# Antibody Fv design against a capsid protein

The starting design is an antibody Fv whose heavy and light chains together cradle a loop of the target, a capsid protein.

Target sequence: MIPYVLEGGVVAAAEVTIVKTPLIGPNLMFTSLSVLAMDDDNIIATFIEIGIINGTKLIPIDSTPGPFPANTSMTIYWPCMLGAGQGIYAKFSTPTDGDRLTVISHGILEKAVAYDFRASRMGP

Starting design: VH: QVQLVQSGAEVKKPGSSVKVSCKASGYTFTYYLMNWVRQAPGQGLEWMGWIDPARDDTYYNPKFKGRVTITADKSTSTAYMELSSLRSEDTAVYYCARPDFETDGYYWGQGTTVTVSS VL: DIVMTQSPDSLAVSLGERATINCRSSQSVQDSQGDNYLEWYQQKPGQPPKLLIYKASNRASGVPDRFSGSGSGTDFTLTISSLQAEDVAVYYCFHQFGTPRTFGGGTKVEIK

Predicted complex (target, then binder):
Amino acid sequence: MIPYVLEGGVVAAAEVTIVKTPLIGPNLMFTSLSVLAMDDDNIIATFIEIGIINGTKLIPIDSTPGPFPANTSMTIYWPCMLGAGQGIYAKFSTPTDGDRLTVISHGILEKAVAYDFRASRMGP
Amino acid sequence: QVQLVQSGAEVKKPGSSVKVSCKASGYTFTYYLMNWVRQAPGQGLEWMGWIDPARDDTYYNPKFKGRVTITADKSTSTAYMELSSLRSEDTAVYYCARPDFETDGYYWGQGTTVTVSS
Amino acid sequence: DIVMTQSPDSLAVSLGERATINCRSSQSVQDSQGDNYLEWYQQKPGQPPKLLIYKASNRASGVPDRFSGSGSGTDFTLTISSLQAEDVAVYYCFHQFGTPRTFGGGTKVEIK
Repeated sequence: MIPYVLEGGVVAAAEVTIVKTPLIGPNLMFTSLSVLAMDDDNIIATFIEIGIINGTKLIPIDSTPGPFPANTSMTIYWPCMLGAGQGIYAKFSTPTDGDRLTVISHGILEKAVAYDFRASRMGP
Repeated sequence: QVQLVQSGAEVKKPGSSVKVSCKASGYTFTYYLMNWVRQAPGQGLEWMGWIDPARDDTYYNPKFKGRVTITADKSTSTAYMELSSLRSEDTAVYYCARPDFETDGYYWGQGTTVTVSS
Repeated sequence: DIVMTQSPDSLAVSLGERATINCRSSQSVQDSQGDNYLEWYQQKPGQPPKLLIYKASNRASGVPDRFSGSGSGTDFTLTISSLQAEDVAVYYCFHQFGTPRTFGGGTKVEIK
């Protein structure tokens, strides 16, 4: 298992903008320890929603309203395990066009292992 | 429920100004941009600009720069669009619109007809 | 400015038949993450526009399954799989990829 940073970035161009991390690859698992969402400019009169990308669906986990000073972040601390095809997103309600939006999760990356208890010889 | 209620129809002479209001309800006014879009009779839709009500920050489509002023009153949750030096080609329905957080598409006001005639 | 070009300008389709509307942008409306900031609106006379499709292919809440969107980058399509009488309207594409935002010229859909 490896300390890992899952990170996405986008330049805001829409009035509601979603920044996404890459999706976890096949046979991998990522345990998220923290998620940070940040705008490089003042986040006034906006709110930030952080959640999980699950295939084509977005599953909200937490949100908080603004305002936020420039280069500050919404940070959440919750353990969350992501498998193949899953990722993390942050959705910003009114970023200024041209703002650099970032979502970052610190955690642990490891191989996804199918554990077979029958192979452990649980009896005769 | 989000509602955007606009002021009533106006008839104006060339060279004058018009100020259209848009009163918002059903959400926190300062959390979203307020856009203005117009539509001349028999024509398509034309995006004019927006205001960020929290910071009084505006962007104007360069086509209208110098003639359009967009403002907001946070205490009444009301946005305003003022168009100066009116011409006959400014005859249009004027809409306010704000983005939906889920889709980023617009919720629209009912529209305000502005007629510019001598 | 990103110019949105719709085709055709008007379209006559028999009830129950397929209607197809194309929209081309002069520049990509796709961000670095692959999201397409392209919307489709329906407008009936005397009414404000109504959102049908967002992010090129997602149907807005309450929009019937016969409406679908496809495409990416610069080329987009709105499809009405089985035209109903209530679908007679003007349809607009719209981008939210930077400023200024711009609409397509519109496509009038009529019953043949």

Numbering runs sequentially along each chain. All structures and binding changes here are computed, and none is confirmed by measurement.

Target Glu15 hydrogen-bonds with heavy-chain Asn35 and Tyr106 and forms a salt bridge with light-chain Arg101. Heavy-chain Phe101 lies across target Val16, Phe47, Glu49, Lys91 and Ser93, while light-chain Gln33, Gln96 and Gly98 bond to the target backbone. Each mutant is compared with the template, the best design so far.

## Heavy-chain Tyr32 to Leu and Arg55 to Gln; light-chain Tyr37 to Asp

These mutations seem to diminish predicted affinity. Gln55 lacks the arginine's hydrogen bond to the target Asn42 backbone, and Asp37 only grazes target Ala14, where the tyrosine rested. Leu32 remains peripheral. The shorter side chains probably leave the interface looser.

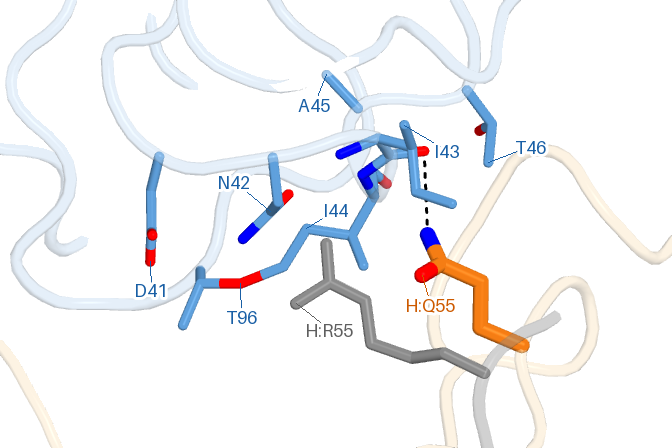
Heavy-chain Arg55 to Gln near target Asn42 and Ile44, with the old side chain gray, the new one orange and target residues blue. In every panel, a dashed line is a polar contact in that particular model; a bond that most other predictions lack is treated as absent in the text.

## Heavy-chain Thr30 to Lys and Tyr31 to Ala; light-chain Gln33 to Trp

Consider this mutant, which is predicted to bind far worse. It cannot be placed reliably on the target. Alanine removes the ring that met target Pro65, and tryptophan is unlikely to reproduce glutamine's bonds to the target Ile18 and Lys20 backbone. Thr30 had little contact to lose.

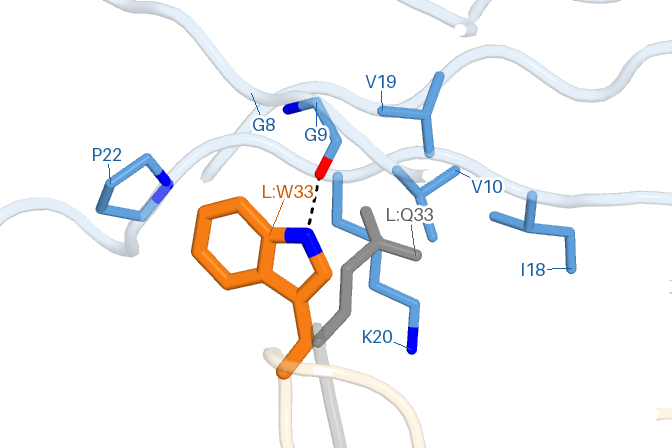
Light-chain Gln33 to Trp beside target Val10, Ile18, Val19 and Lys20.

## Heavy-chain Tyr31 to His, Leu33 to Glu and Arg55 to Asn

This mutant's predicted binding falls far below the template's. Its position is uncertain, but Glu33 would put a negative charge where leucine touched target Glu15, suggesting repulsion. The other mutations shorten side chains that reached target Pro65 and Ile44.

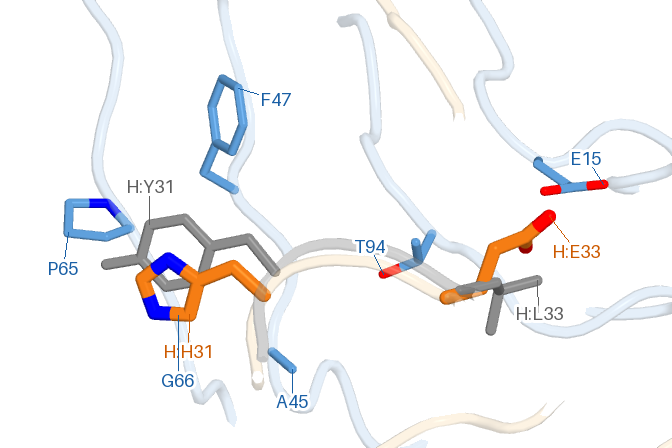
Heavy-chain Tyr31 to His and Leu33 to Glu, laid onto the template's pose near target Glu15, Pro65 and Thr94.

## Heavy-chain Tyr32 to Thr, Leu33 to Val and Tyr106 to Gln

Following these mutations, the modelled complex shows severely impaired binding. No dependable arrangement emerges. Leu33 and Tyr106 both flanked target Glu15, and Tyr32 skirted target Ser93, so smaller replacements may leave this region poorly filled.

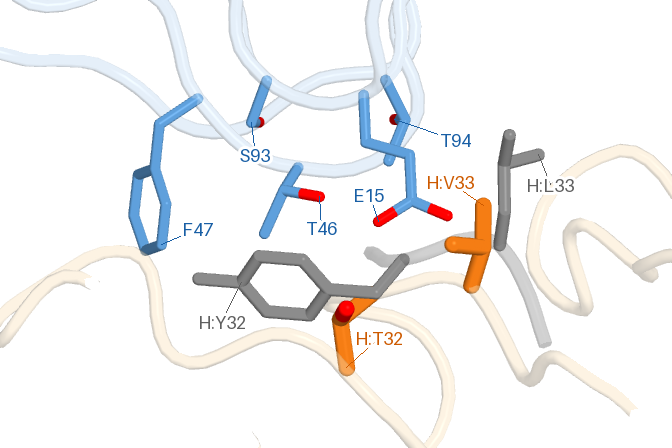
Heavy-chain Tyr32 to Thr and Leu33 to Val near target Glu15, Ser93 and Thr94.

## Heavy-chain Tyr32 to Phe and Leu33 to Tyr

This pair seems to enhance predicted affinity. Phe32 settles against target Ser93, which the tyrosine only brushed. Tyr33 keeps leucine's contacts with target Glu15 and Thr94 and adds a hydrogen bond to the target Pro95 backbone, plausibly because it offers both bulk and a polar tip. Heavy-chain Trp50 also gains contact with target Glu15 and Asp97. This mutant becomes the template.

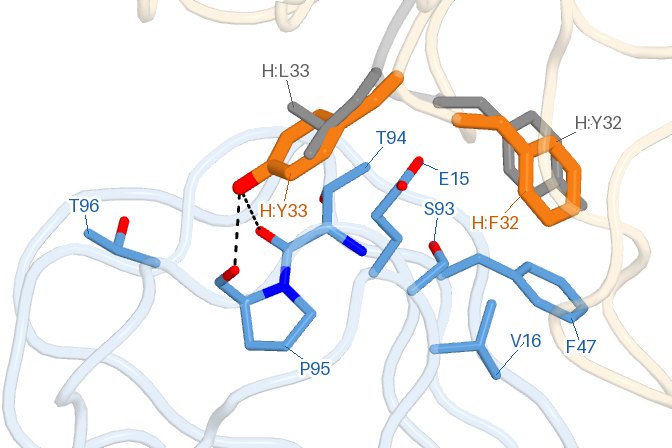
Heavy-chain Tyr32 to Phe and Leu33 to Tyr beside target Glu15, Ser93, Thr94 and Pro95.

## Heavy-chain Asp52 to Asn, Phe101 to Trp and Asp104 to Tyr

Consider this set, which is predicted to improve binding. Trp101 covers the phenylalanine's patch, extends to target Phe92 and hydrogen-bonds to target Glu49. Tyr104 gives up a bond to the target Val16 backbone but spans Val16 and Lys91. Asn52 meets target Thr94, whereas the aspartate had no lasting contact.

Broader rings and less negative charge may suit this partly nonpolar, partly acidic surface, though the contributions cannot be separated. All three mutations are carried forward.

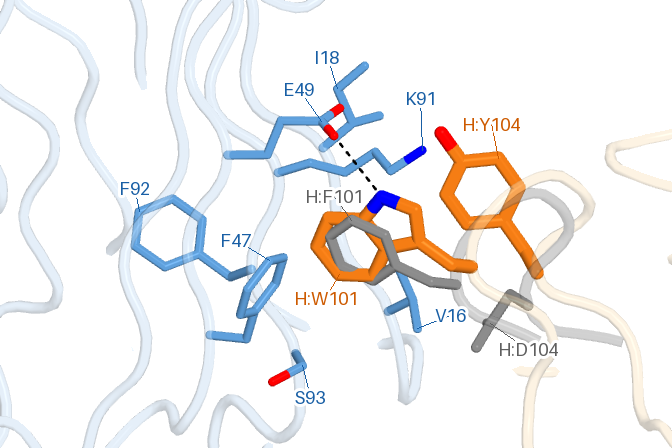
Heavy-chain Phe101 to Trp and Asp104 to Tyr against target Val16, Phe47, Glu49 and Lys91.

## Light-chain Gln96 to Ile and Thr99 to Tyr

This mutant underperforms the template in predicted binding. Ile96 loses the glutamine's bonds to the target Ala14 and Glu15 backbone. Tyr99 leans on target Asp97 without the threonine's hydrogen bonds, and light-chain Arg101 loses its salt bridge there. Bulk appears a poor substitute for these polar contacts.

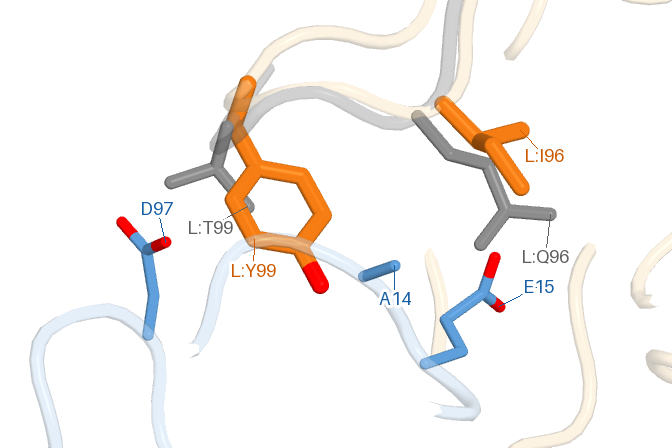
Light-chain Gln96 to Ile and Thr99 to Tyr near target Ala14, Glu15 and Asp97.

## Heavy-chain Asn35 to Gly; light-chain Asp31 to Asn and Lys55 to Pro

Following these mutations, predicted binding drops sharply. Gly35 cannot supply asparagine's hydrogen bond to target Glu15, and heavy-chain Phe32 and Pro99 lose contact with target Val16. Light-chain Asn31 still touches target Val10, while Pro55 forfeits only a faint contact with target Ile18. The missing Glu15 bond is a likely cause, though proline could also distort its loop.

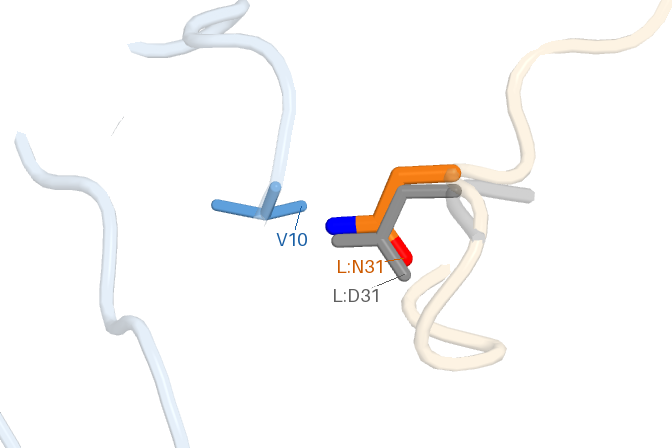
Light-chain Asp31 to Asn beside target Val10.

## Heavy-chain Phe32 to Ala; light-chain Gln33 to Ile and Arg101 to Asn

These mutations seem to diminish predicted affinity greatly. Without a trustworthy model, only the old contacts offer clues. Ala32 removes a ring from target Val16, Ile33 has no amide for the target backbone, and neutral Asn101 cannot form salt bridges with target Glu15 and Asp97.

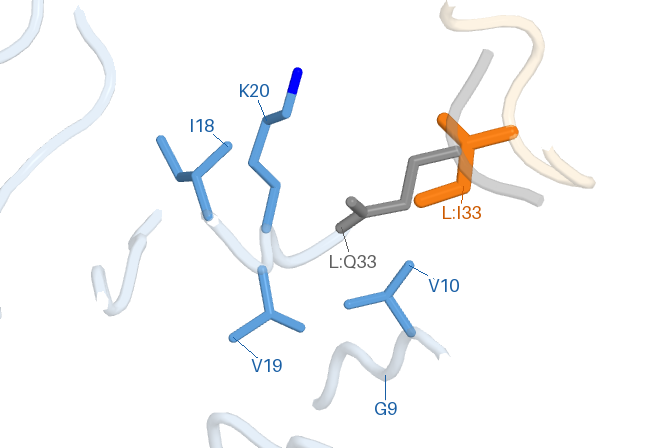
Light-chain Gln33 to Ile, laid onto the template's pose near target Val10, Ile18, Val19 and Lys20.

## Heavy-chain Pro99 to Asn and Tyr106 to Arg; light-chain Gly98 to Lys

Consider this combination, which is expected to worsen binding. Asn99 gains a hydrogen bond to target Glu15 but loses proline's contact with target Val16. Arg106, despite its complementary charge, abandons the tyrosine's hold on Glu15, and light-chain Arg101 loses its salt bridge to that residue. Lys98 lacks glycine's backbone bond to target Ala13. Extra positive charge seems unhelpful unless well placed.

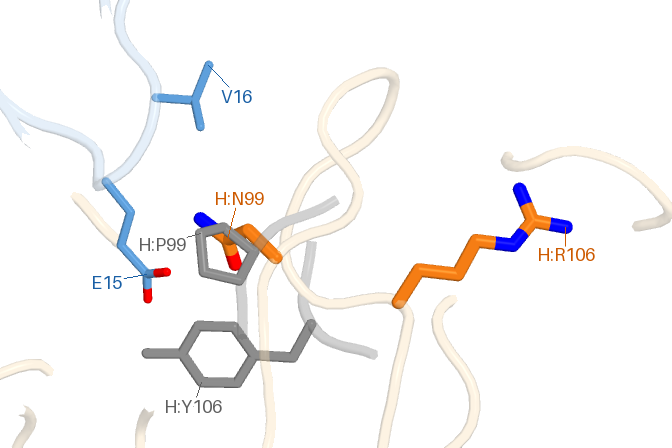
Heavy-chain Pro99 to Asn and Tyr106 to Arg near target Glu15 and Val16.

## Heavy-chain Arg55 to His; light-chain Gly98 to Glu

This mutant's predicted binding parallels the template's. His55 contacts target Ile44 more lightly than arginine did, and Glu98 loses the backbone bond to target Ala13. Heavy-chain Asn52 gains a hydrogen bond to target Thr94, which may compensate. Both mutated positions appear to have some tolerance, and the template stays.

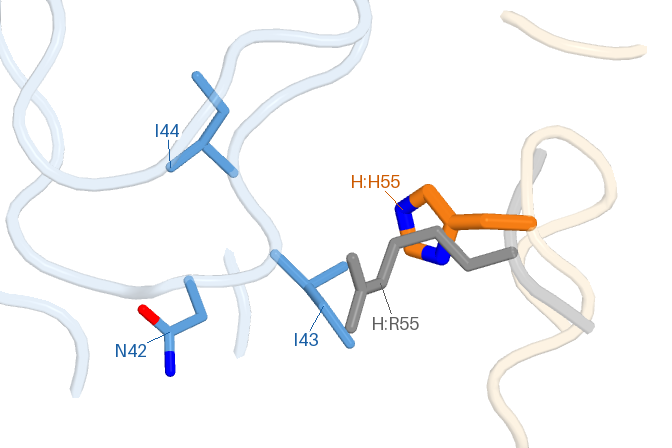
Heavy-chain Arg55 to His beside target Asn42, Ile43 and Ile44.

## Heavy-chain Tyr33 to Ser and Asn35 to Arg; light-chain Gln96 to Asn

Following these mutations, the complex shows much weaker predicted binding. Arg35 turns a hydrogen bond with target Glu15 into a salt bridge, but Ser33 no longer reaches target Glu15 or Pro95. Asn96, shorter than glutamine, loses the bonds to the target Ala14 and Glu15 backbone. Heavy-chain contacts with target Val16 also thin out, suggesting that charge pairing cannot make up for poorer fit.

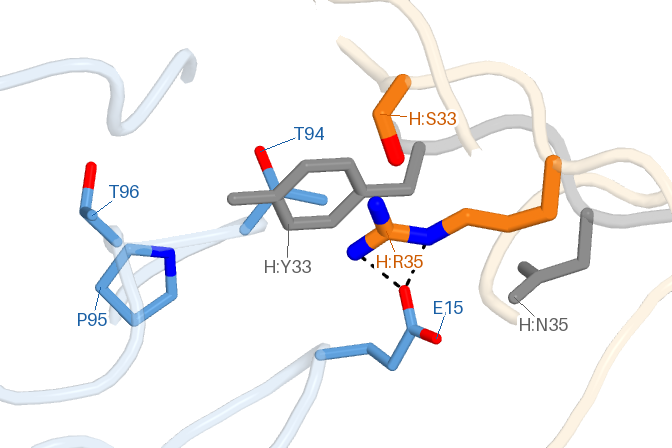
Heavy-chain Tyr33 to Ser and Asn35 to Arg near target Glu15, Thr94 and Pro95.

## Heavy-chain Thr30 to Glu and Asp57 to Pro; light-chain Tyr37 to Trp

These mutations seem to leave predicted affinity intact. At previously unengaged positions, Glu30 makes a backbone hydrogen bond to target Thr46 and Pro57 skims target Ile43. Trp37 keeps the tyrosine's contact with target Ala14, though not Ala13, so either ring may serve. The template is unchanged.

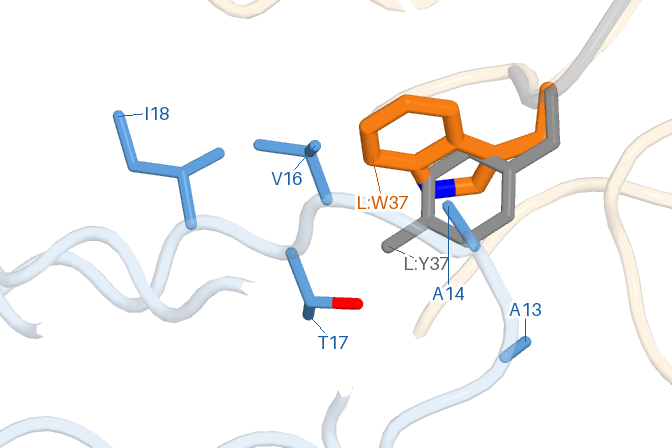
Light-chain Tyr37 to Trp beside target Ala13 and Ala14.

## Heavy-chain Trp50 to Asn and Asp100 to Leu; light-chain Thr99 to Asn

Consider this mutant, which is computed to bind better. Asn50 hydrogen-bonds to target Glu15, where tryptophan merely rested. Leu100, like the aspartate, hardly meets target Val16, and Asn99 retains only the backbone bond to target Asp97. Heavy-chain Arg55 gains a salt bridge with target Asp41, while heavy-chain Tyr106 loses its Glu15 bond and light-chain Arg101 its Asp97 bridge.

A compact donor beside Glu15 may help, but these mixed changes do not fully explain the gain. This mutant becomes the template.

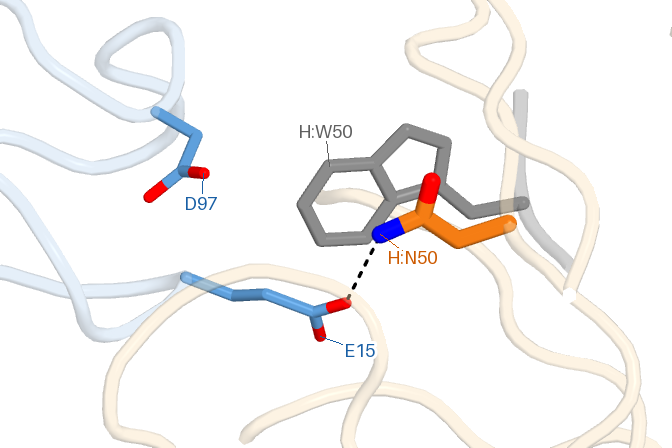
Heavy-chain Trp50 to Asn near target Glu15 and Asp97.

## Heavy-chain Tyr31 to Phe; light-chain Asp31 to Trp and Phe97 to Leu

This mutant's predicted binding lags far behind the template's. Its placement is unresolved. Tyr31 lay against target Ala45, Phe47 and Pro65 and loses only its hydroxyl. Light-chain Trp31 might crowd target Val10, and Leu97 removes a ring from target Ala13. The old contacts do not single out a cause.

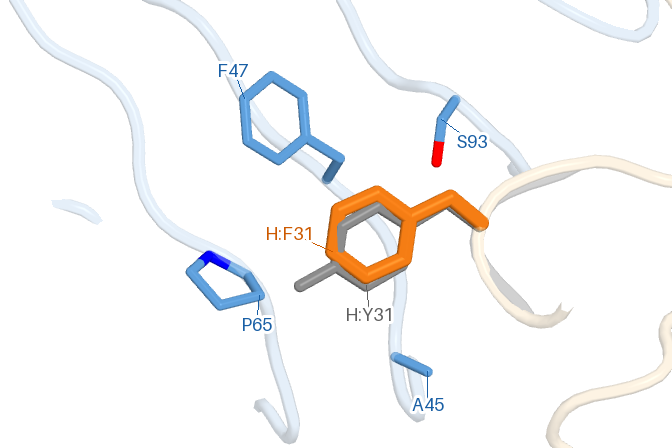
Heavy-chain Tyr31 to Phe, laid onto the template's pose near target Ala45, Phe47, Pro65 and Ser93.

## The resulting design

The best design carries heavy-chain Phe32, Tyr33, Asn50, Asn52, Leu100, Trp101 and Tyr104, plus light-chain Asn99. It is predicted to bind far better than the starting design, with a confidently modelled interface.

Final design: VH: QVQLVQSGAEVKKPGSSVKVSCKASGYTFTYFYMNWVRQAPGQGLEWMGNINPARDDTYYNPKFKGRVTITADKSTSTAYMELSSLRSEDTAVYYCARPLWETYGYYWGQGTTVTVSS VL: DIVMTQSPDSLAVSLGERATINCRSSQSVQDSQGDNYLEWYQQKPGQPPKLLIYKASNRASGVPDRFSGSGSGTDFTLTISSLQAEDVAVYYCFHQFGNPRTFGGGTKVEIK

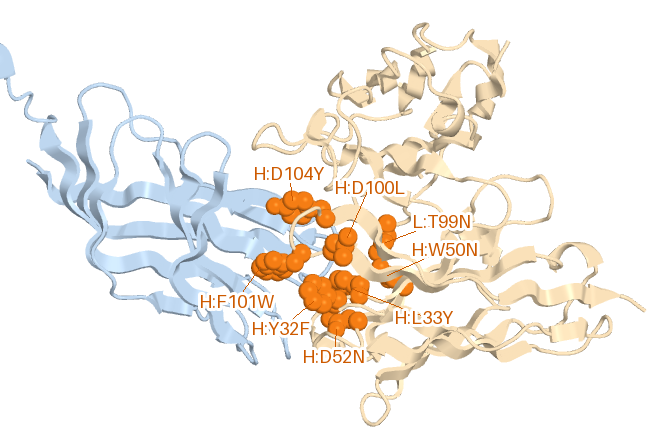
The final complex, with the target pale blue, the binder pale orange and side chains that differ from the start as orange spheres.

## What this target wants

The predictions favor surrounding target Glu15 with well-placed polar partners: compact amides at heavy-chain 35 and 50 and arginine at light-chain 101, flanked by tyrosines at heavy-chain 33 and 106. They favor aromatic rings at heavy-chain 31, 32, 101 and 104, over the surface around target Val16, Phe47, Lys91 and Ser93. Glutamines at light-chain 33 and 96 suit the exposed target backbone.

Heavy-chain 55 and light-chain 98 appear more forgiving, and light-chain 37 accepts tyrosine or tryptophan. The predictions argue against shrinking the central rings, replacing the backbone-binding glutamines, placing an acid beside Glu15, or adding arginine for charge alone. Every mutant combines several mutations, so these preferences remain inferences.